Binder replacements against a Bacteroidaceae helix-turn-helix protein

The target was a helix-turn-helix domain-containing protein from Bacteroidaceae, possibly just one domain of it.

Target sequence: MNLSAHHLTQIVKLVTGQSVSDFIFEMLFSEARNLLTHSKLSIQEIATTLNFSDQSSFGKFFKRKAGVSPVDFRKDIVFVEEE

Starting minibinder sequence: SSREEKQIIAALVMMQVLLKLGNGEISKDEARKLFIEKAEKNGLSKEEALEFKREVKKKALEKAAEKGIPEGEVSPNELRSFVFQVLMQEIMSQ

Structure prediction before any mutation:
Amino acid sequence: MNLSAHHLTQIVKLVTGQSVSDFIFEMLFSEARNLLTHSKLSIQEIATTLNFSDQSSFGKFFKRKAGVSPVDFRKDIVFVEEE
Amino acid sequence: SSREEKQIIAALVMMQVLLKLGNGEISKDEARKLFIEKAEKNGLSKEEALEFKREVKKKALEKAAEKGIPEGEVSPNELRSFVFQVLMQEIMSQ
Repeated sequence: MNLSAHHLTQIVKLVTGQSVSDFIFEMLFSEARNLLTHSKLSIQEIATTLNFSDQSSFGKFFKRKAGVSPVDFRKDIVFVEEE
Repeated sequence: SSREEKQIIAALVMMQVLLKLGNGEISKDEARKLFIEKAEKNGLSKEEALEFKREVKKKALEKAAEKGIPEGEVSPNELRSFVFQVLMQEIMSQ
């Protein structure tokens, strides 16, 4: 039996100090940056990996969080691991 | 807490530790210790935390195999990405 949405919200808040939504978006943004930095996946492949409906939706999400597009983010980094 | 609650707690804790590991704040050895410590603070036994870790790694390697990557050929960055996907599934499946 799955936990209720209310119960899940309480657990996430107790463990992380964040709402479910904020925690999920933080995790997605962190992993997007990791994949852009350390993988050879195309922008579309990253969007698919992170379960966005399409590349456009991923691009809007990423630009909102980072202030730059995924393409520009990748161009602005050295092609080695970034801190 | 119930088994479902403990699975979610473990997934959240592991995700937080994975973030610190990925940004270079901690080493792999530090991450192992921190996961156990935080899991215990949140009501899991050490055995429950270790069991969860084994299951996550197993599922991550299954995802790699589905992509045609043999276990011995999974890079650290690939494993991290598959682990992330497993943890998100644990959190979101509730």

All structures and effects here were computed, with outcomes drawn from comparisons of predicted interfaces rather than from measurements.

1. Together, I8V in binder helix 1, N42Y in helix 2 and I91L in helix 4 likely favored complex formation. I8 had only grazed target L3, L8 and I11, while the smaller V8 settled against target L3 and L8. N42 had hardly reached target V15, but the tyrosine ring covered target L14 and V15. L91 firmed up a faint contact with target I24, which binder M92 lost. Better hydrophobic fit was a plausible cause, though no single replacement could be credited. This candidate became the parent sequence.

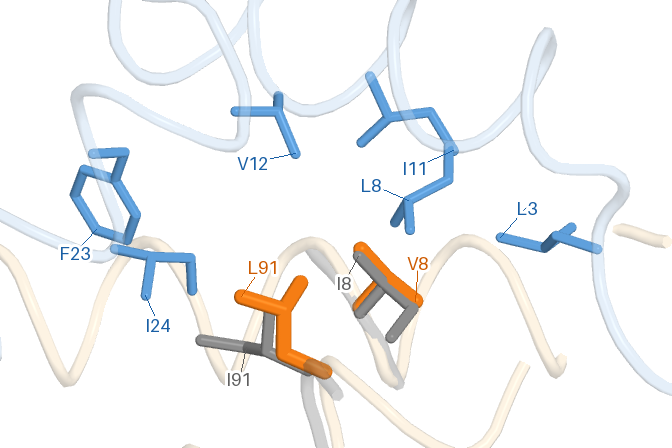
I8V and I91L near target L3, L8, I11, V12, F23 and I24, with old side chains gray, new ones orange and target residues blue. Throughout, dashed lines are the polar contacts of just the one model drawn; the text counts only contacts that most of the models share.

2. V8L and L12A in helix 1, with R80K in helix 4, were checked in silico and looked like a major downgrade. Binder L12 had filled a hydrophobic patch formed by target I11, V12, V15, T16 and F23, of which alanine reached only V15. The new leucine at position 8 traded target L3 for I11, and K80, like the arginine before it, only brushed target E31 and N34. Emptying the patch seemed the likeliest cause, but it was not tested alone. The parent sequence was kept.

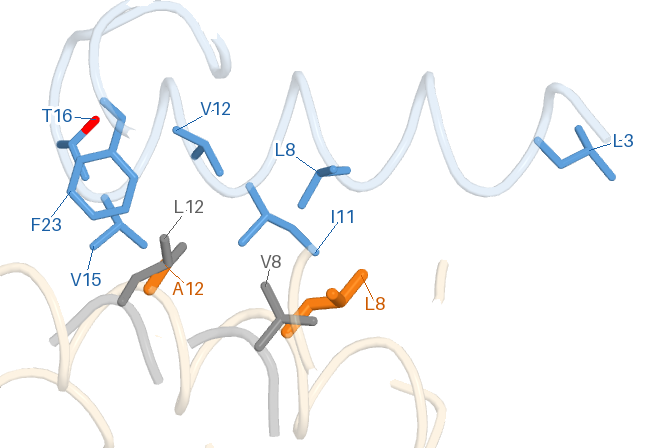
L12A and V8L with target L3, L8, I11, V12, V15, T16 and F23.

3. In this binder, F84V in helix 4 was predicted to leave binding about the same. The phenyl ring had lain across target M27, L28, E31 and L50, whereas valine touched only E31. Binder M88 picked up target M27, and binder Q16 hydrogen-bonded to the backbone of target V15, which may have offset the loss. Valine was not adopted.

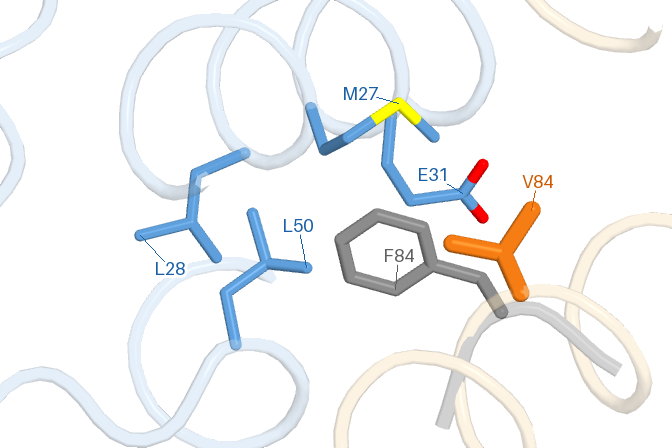
F84V beside target M27, L28, E31 and L50.

4. A11I in helix 1 likely favored complex formation. Neither alanine nor isoleucine had a lasting contact with the target, and the only gain was distant, where binder R80 came to rest against target N34. The larger side chain may have improved packing within the binder, but the contacts did not explain the result. A11I joined the parent sequence.

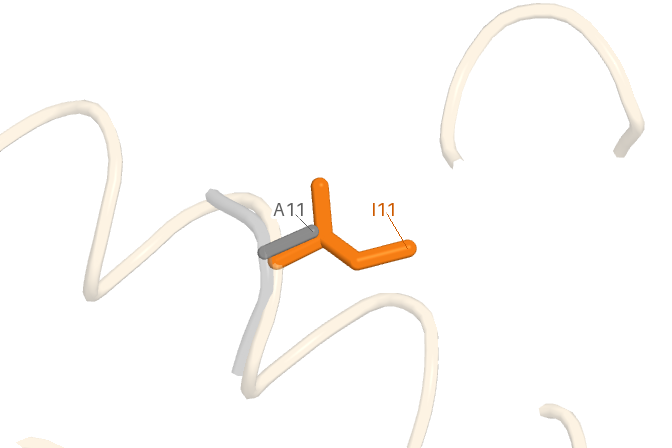
A11I, with no target residue near enough to draw.

5. E78Q in helix 4 looked like a wash in silico. The position stayed clear of the target with or without its negative charge, so there was little to gain or lose directly. Binder R80 slipped off target N34 at no evident cost. The parent sequence retained E78.

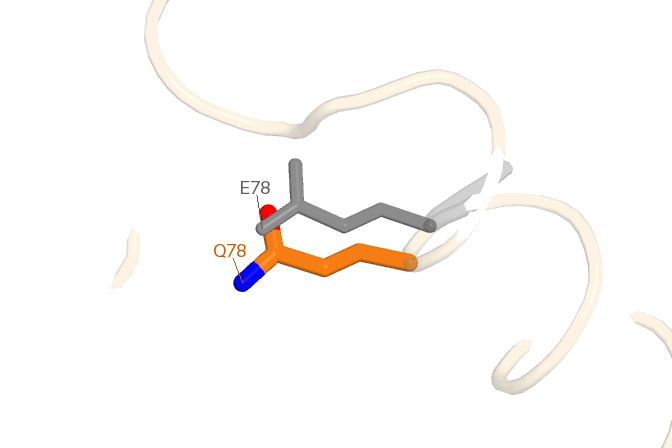
E78Q, with no target residue within drawing range.

6. Combining S1R at the binder's N-terminus with N77Y and F84K in helix 4 was predicted to reduce binding. R1 only skimmed target L14, which serine had not reached. Y77 kept the asparagine's contact with target H38, extended to target N34 and hydrogen-bonded to both. K84 gave up the ring's packing on target M27, L28 and L50 and formed a salt bridge with target E31, while binder R80 lost its own bridge to that glutamate. Burying a charge beside a hydrophobic surface may have cost more than the new bonds returned, although the three effects could not be separated. None was kept.

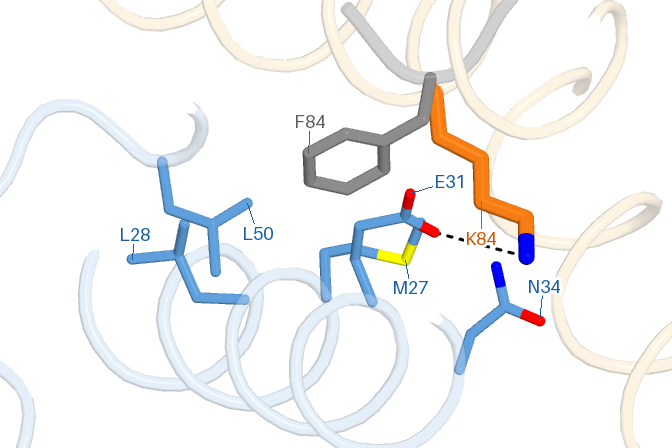
F84K with target M27, L28, E31, N34 and L50.

7. R80Q in helix 4 likely left complex formation unaffected. Arginine had formed a salt bridge with target E31 and leaned on target N34, and glutamine held on to neither. The bridge therefore appeared dispensable, at least with a polar residue in its place. R80 stayed in the parent sequence.

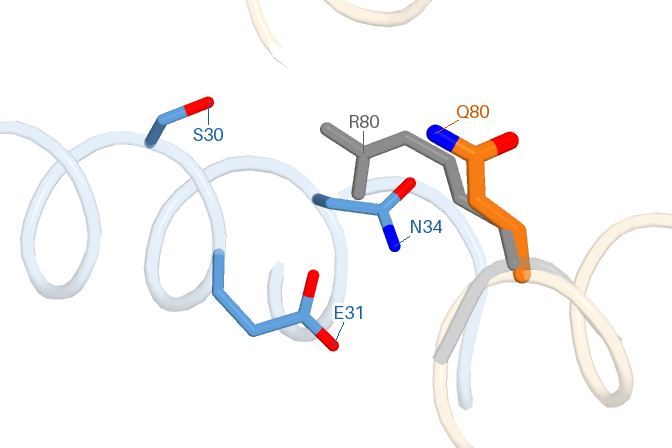
R80Q near target S30, E31 and N34.

8. R80L, at the same helix 4 site, came out of the in silico check as a large downgrade. Leucine also lost target E31 and N34, but since glutamine had done so harmlessly, the missing salt bridge could not be the whole reason. Helix 1 contacts changed too, with binder V8 leaving target L8, L12 leaving target T16 and Q16 leaving target F23. A hydrophobic side chain at this polar spot may have altered how the binder sat. The candidate was dropped.

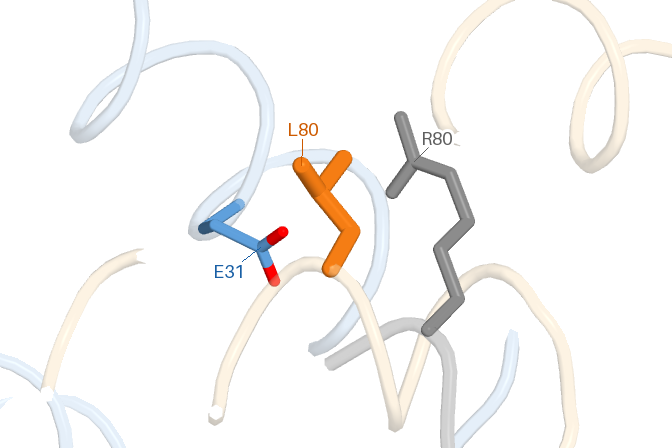
R80L and target E31, with the old binder superimposed on the new pose.

9. In this binder, F84M in helix 4 did not appreciably alter predicted binding. Methionine kept target M27 and E31 but fell short of target L28 and L50. Binder M88 added contacts with target M27 and E31, while binder R80 lost its salt bridge. As with valine, a nonpolar side chain without a ring seemed adequate. The parent sequence kept F84.

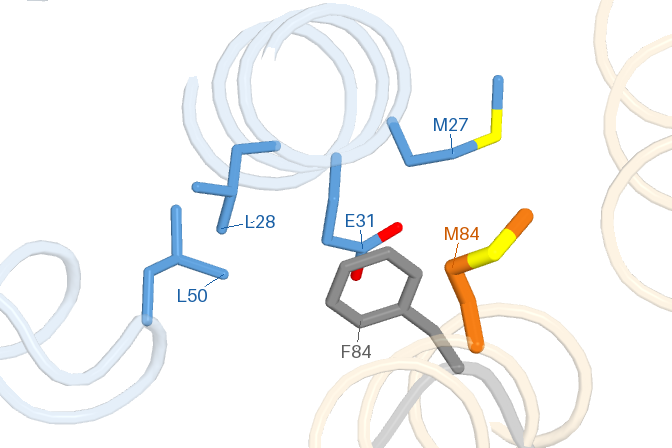
F84M against target M27, L28, E31 and L50.

10. Q16A in helix 1, with F84M and L91F in helix 4, likely disfavored complex formation. Binder Q16 had hydrogen-bonded to the backbone of target V15 and rested on target T16 and F23, whereas alanine just grazed F23. M84 again held only target M27 and E31, and F91 spread from target I24 onto V12 and V20. Because F84M alone had been neutral, suspicion fell on the lost glutamine, the bulkier ring at 91 or the combination. The parent sequence was unchanged.

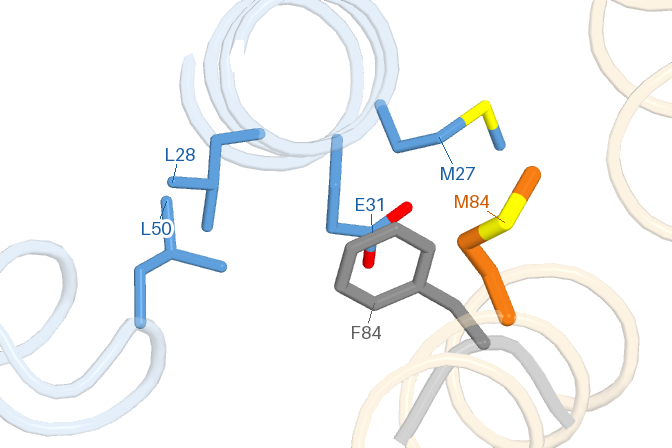
F84M in this candidate, with target M27, L28, E31 and L50.

11. S1T at the N-terminus, plus E5F and M15Q in helix 1, looked like a severe downgrade in silico. The binder could no longer be placed reliably, so there were no new contacts to interpret. In the parent sequence, S1 had been free of the target, E5 had hydrogen-bonded to target H7 and lain against H7 and I11, and M15 had covered target F23 and M27. Losing that hydrogen bond or making position 15 polar could each have mattered. All three were discarded.

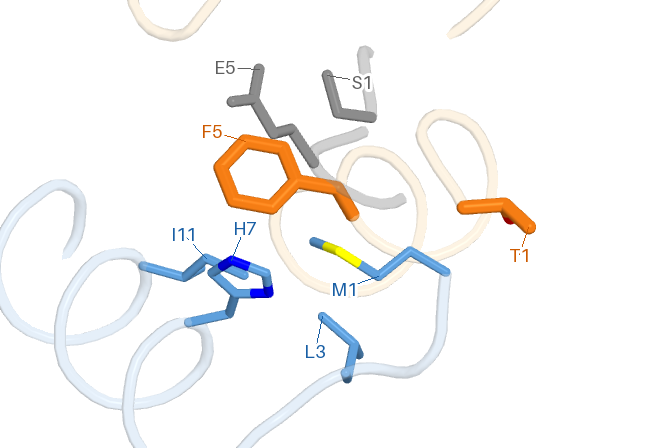
E5F and S1T with target M1, L3, H7 and I11.

12. In this binder, Q85N in helix 4 made no real difference to predicted binding. Glutamine had reached target T49, and asparagine, one methylene shorter, did not. Binder S81 gained a hydrogen bond to target N34, and binder M92 regained target I24. The T49 contact seemed minor or easily compensated, and Q85 remained.

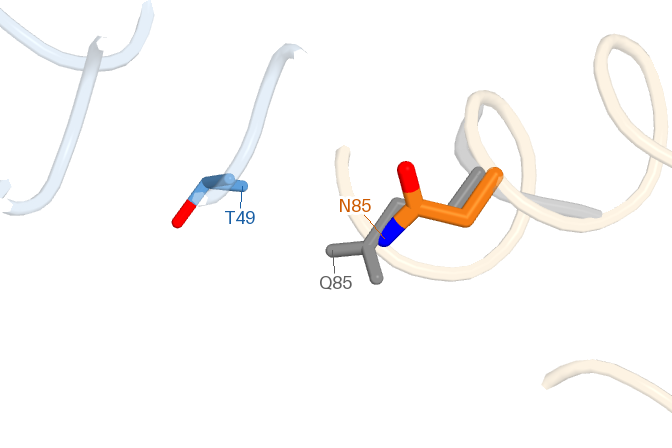
Q85N next to target T49.

13. L12K in helix 1 likely disfavored complex formation, and strongly so. Lysine still touched target T16 and F23 but lost target I11, V12 and V15. The binder shifted, moving its V8 onto target V12 and V15 and pulling its E5 away from target H7 and I11. The hydrophobic patch presumably could not accommodate a charged amine where leucine had been. L12 was retained.

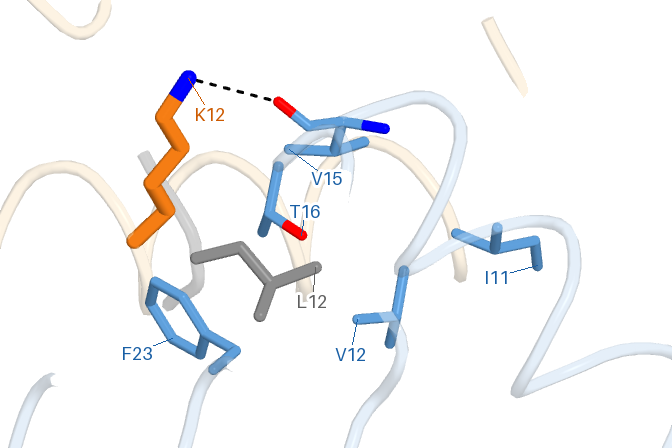
L12K at target I11, V12, V15, T16 and F23.

14. Checked in silico, Y42F in helix 2 looked like a wash. Phenylalanine lay on target L14 and V15 just as tyrosine had, suggesting that the ring supplied the contact and the hydroxyl added little. The parent sequence kept Y42.

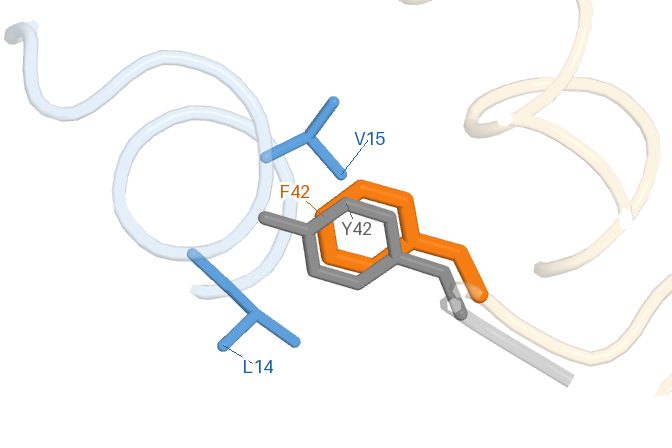
Y42F over target L14 and V15.

15. In this binder, L19E in helix 1 sharply reduced predicted binding. Leucine had sat against target E26 and M27, while glutamate found no stable partner. Further along the helix, binder E5, V8 and L12 lost their packing on target H7, L8 and T16, respectively. Repulsion from target E26, together with the loss of nonpolar cover for M27, was a reasonable explanation. Glutamate was not carried forward.

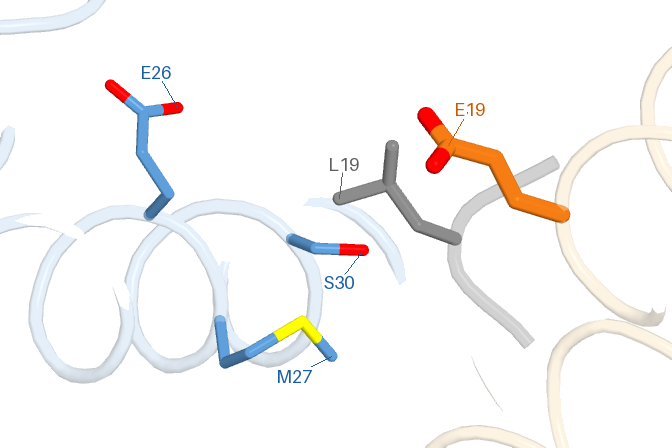
L19E near target E26, M27 and S30.

16. L12E in helix 1 likely disfavored complex formation by a wide margin. No trustworthy arrangement of the complex emerged once a carboxylate replaced the leucine facing target I11, V12, V15, T16 and F23. With both charges having fared badly here, the patch appeared to need a nonpolar occupant, and the alanine candidate hinted that size mattered too. The parent sequence stood.

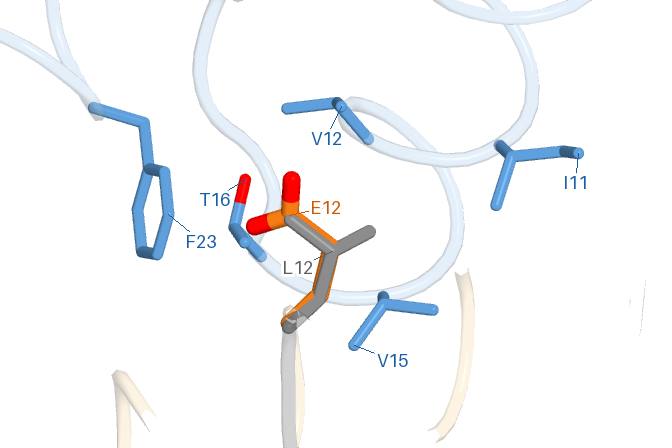
L12E with target I11, V12, V15, T16 and F23.

17. L19K in helix 1 was checked in silico and looked like an upgrade. Lysine preserved the leucine's packing on target E26 and M27, reached target S30 and added a salt bridge to E26. Its methylene chain could apparently stand in for leucine while its amine met the acid, which also fit the poor result with glutamate. Elsewhere, binder L91 gained target F23 and binder Q16 lost target T16. This candidate became the parent sequence.

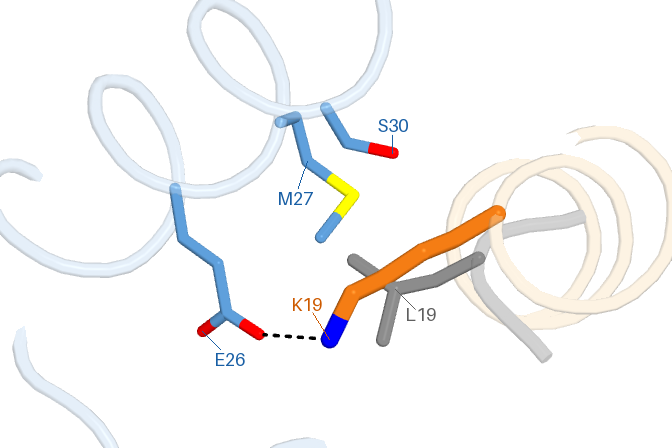
L19K alongside target E26, M27 and S30.

18. In this binder, K19R in helix 1, L91R in helix 4 and Q94Y at the C-terminus were together predicted to reduce binding greatly. R19 kept the positive charge but none of the lysine's contacts. R91 moved from target F23 to L8, and Y94 left target L8 and scarcely touched target N2. The whole binder shifted, with its V8, L12 and Q16 each losing packing. A charge at the hydrophobic site around position 91 may have driven this, so arginine at 19 could not be judged on its own. None of the three was adopted.

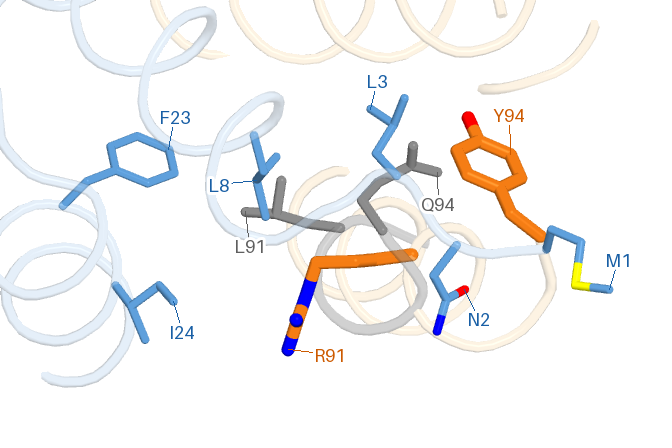
L91R and Q94Y with target M1, N2, L3, L8, F23 and I24.

The best design overall was candidate 17, carrying I8V, A11I, L19K, N42Y and I91L. Its modelled interface was confident, and it was predicted to bind far better than the starting design.

Final sequence: SSREEKQVIAILVMMQVLKKLGNGEISKDEARKLFIEKAEKYGLSKEEALEFKREVKKKALEKAAEKGIPEGEVSPNELRSFVFQVLMQELMSQ

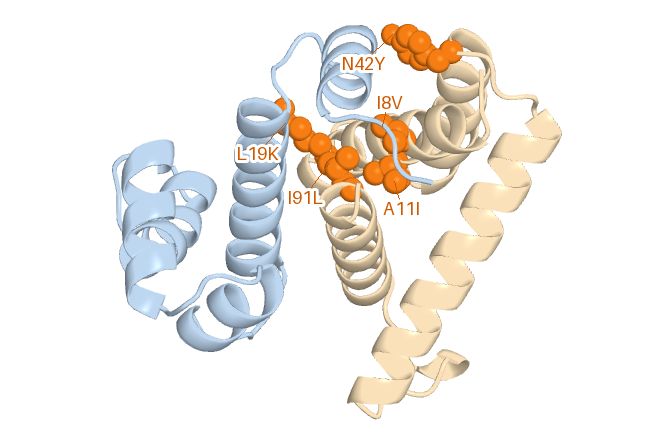
The whole final complex, with the target pale blue, the binder pale orange and side chains that differ from the start as orange spheres.

For this target, the predictions favored a hydrophobic core on binder helix 1, centered on leucine at 12 against target I11, V12, V15, T16 and F23. They favored lysine at 19, covering target M27 and pairing with E26. The best design also had V8 on target L3 and L8, E5 bonded to target H7, and M15 and Q16 on target F23, although those positions were only changed in combinations. Isoleucine was preferred to alanine at 11 despite making no steady contact, and either aromatic ring tested at 42 served against target L14 and V15.

Helix 4 provided nonpolar cover for target F23, I24, M27 and L28 through F84, M88, L91 and M92. Position 84 tolerated valine or methionine, and position 80, beside target E31, suited polar arginine or glutamine. The predictions argued against either charge at 12, an acid at 19 and leucine at 80. Less directly, since other replacements came with them, they also discouraged alanine at 12 and positive charges at 84 or 91.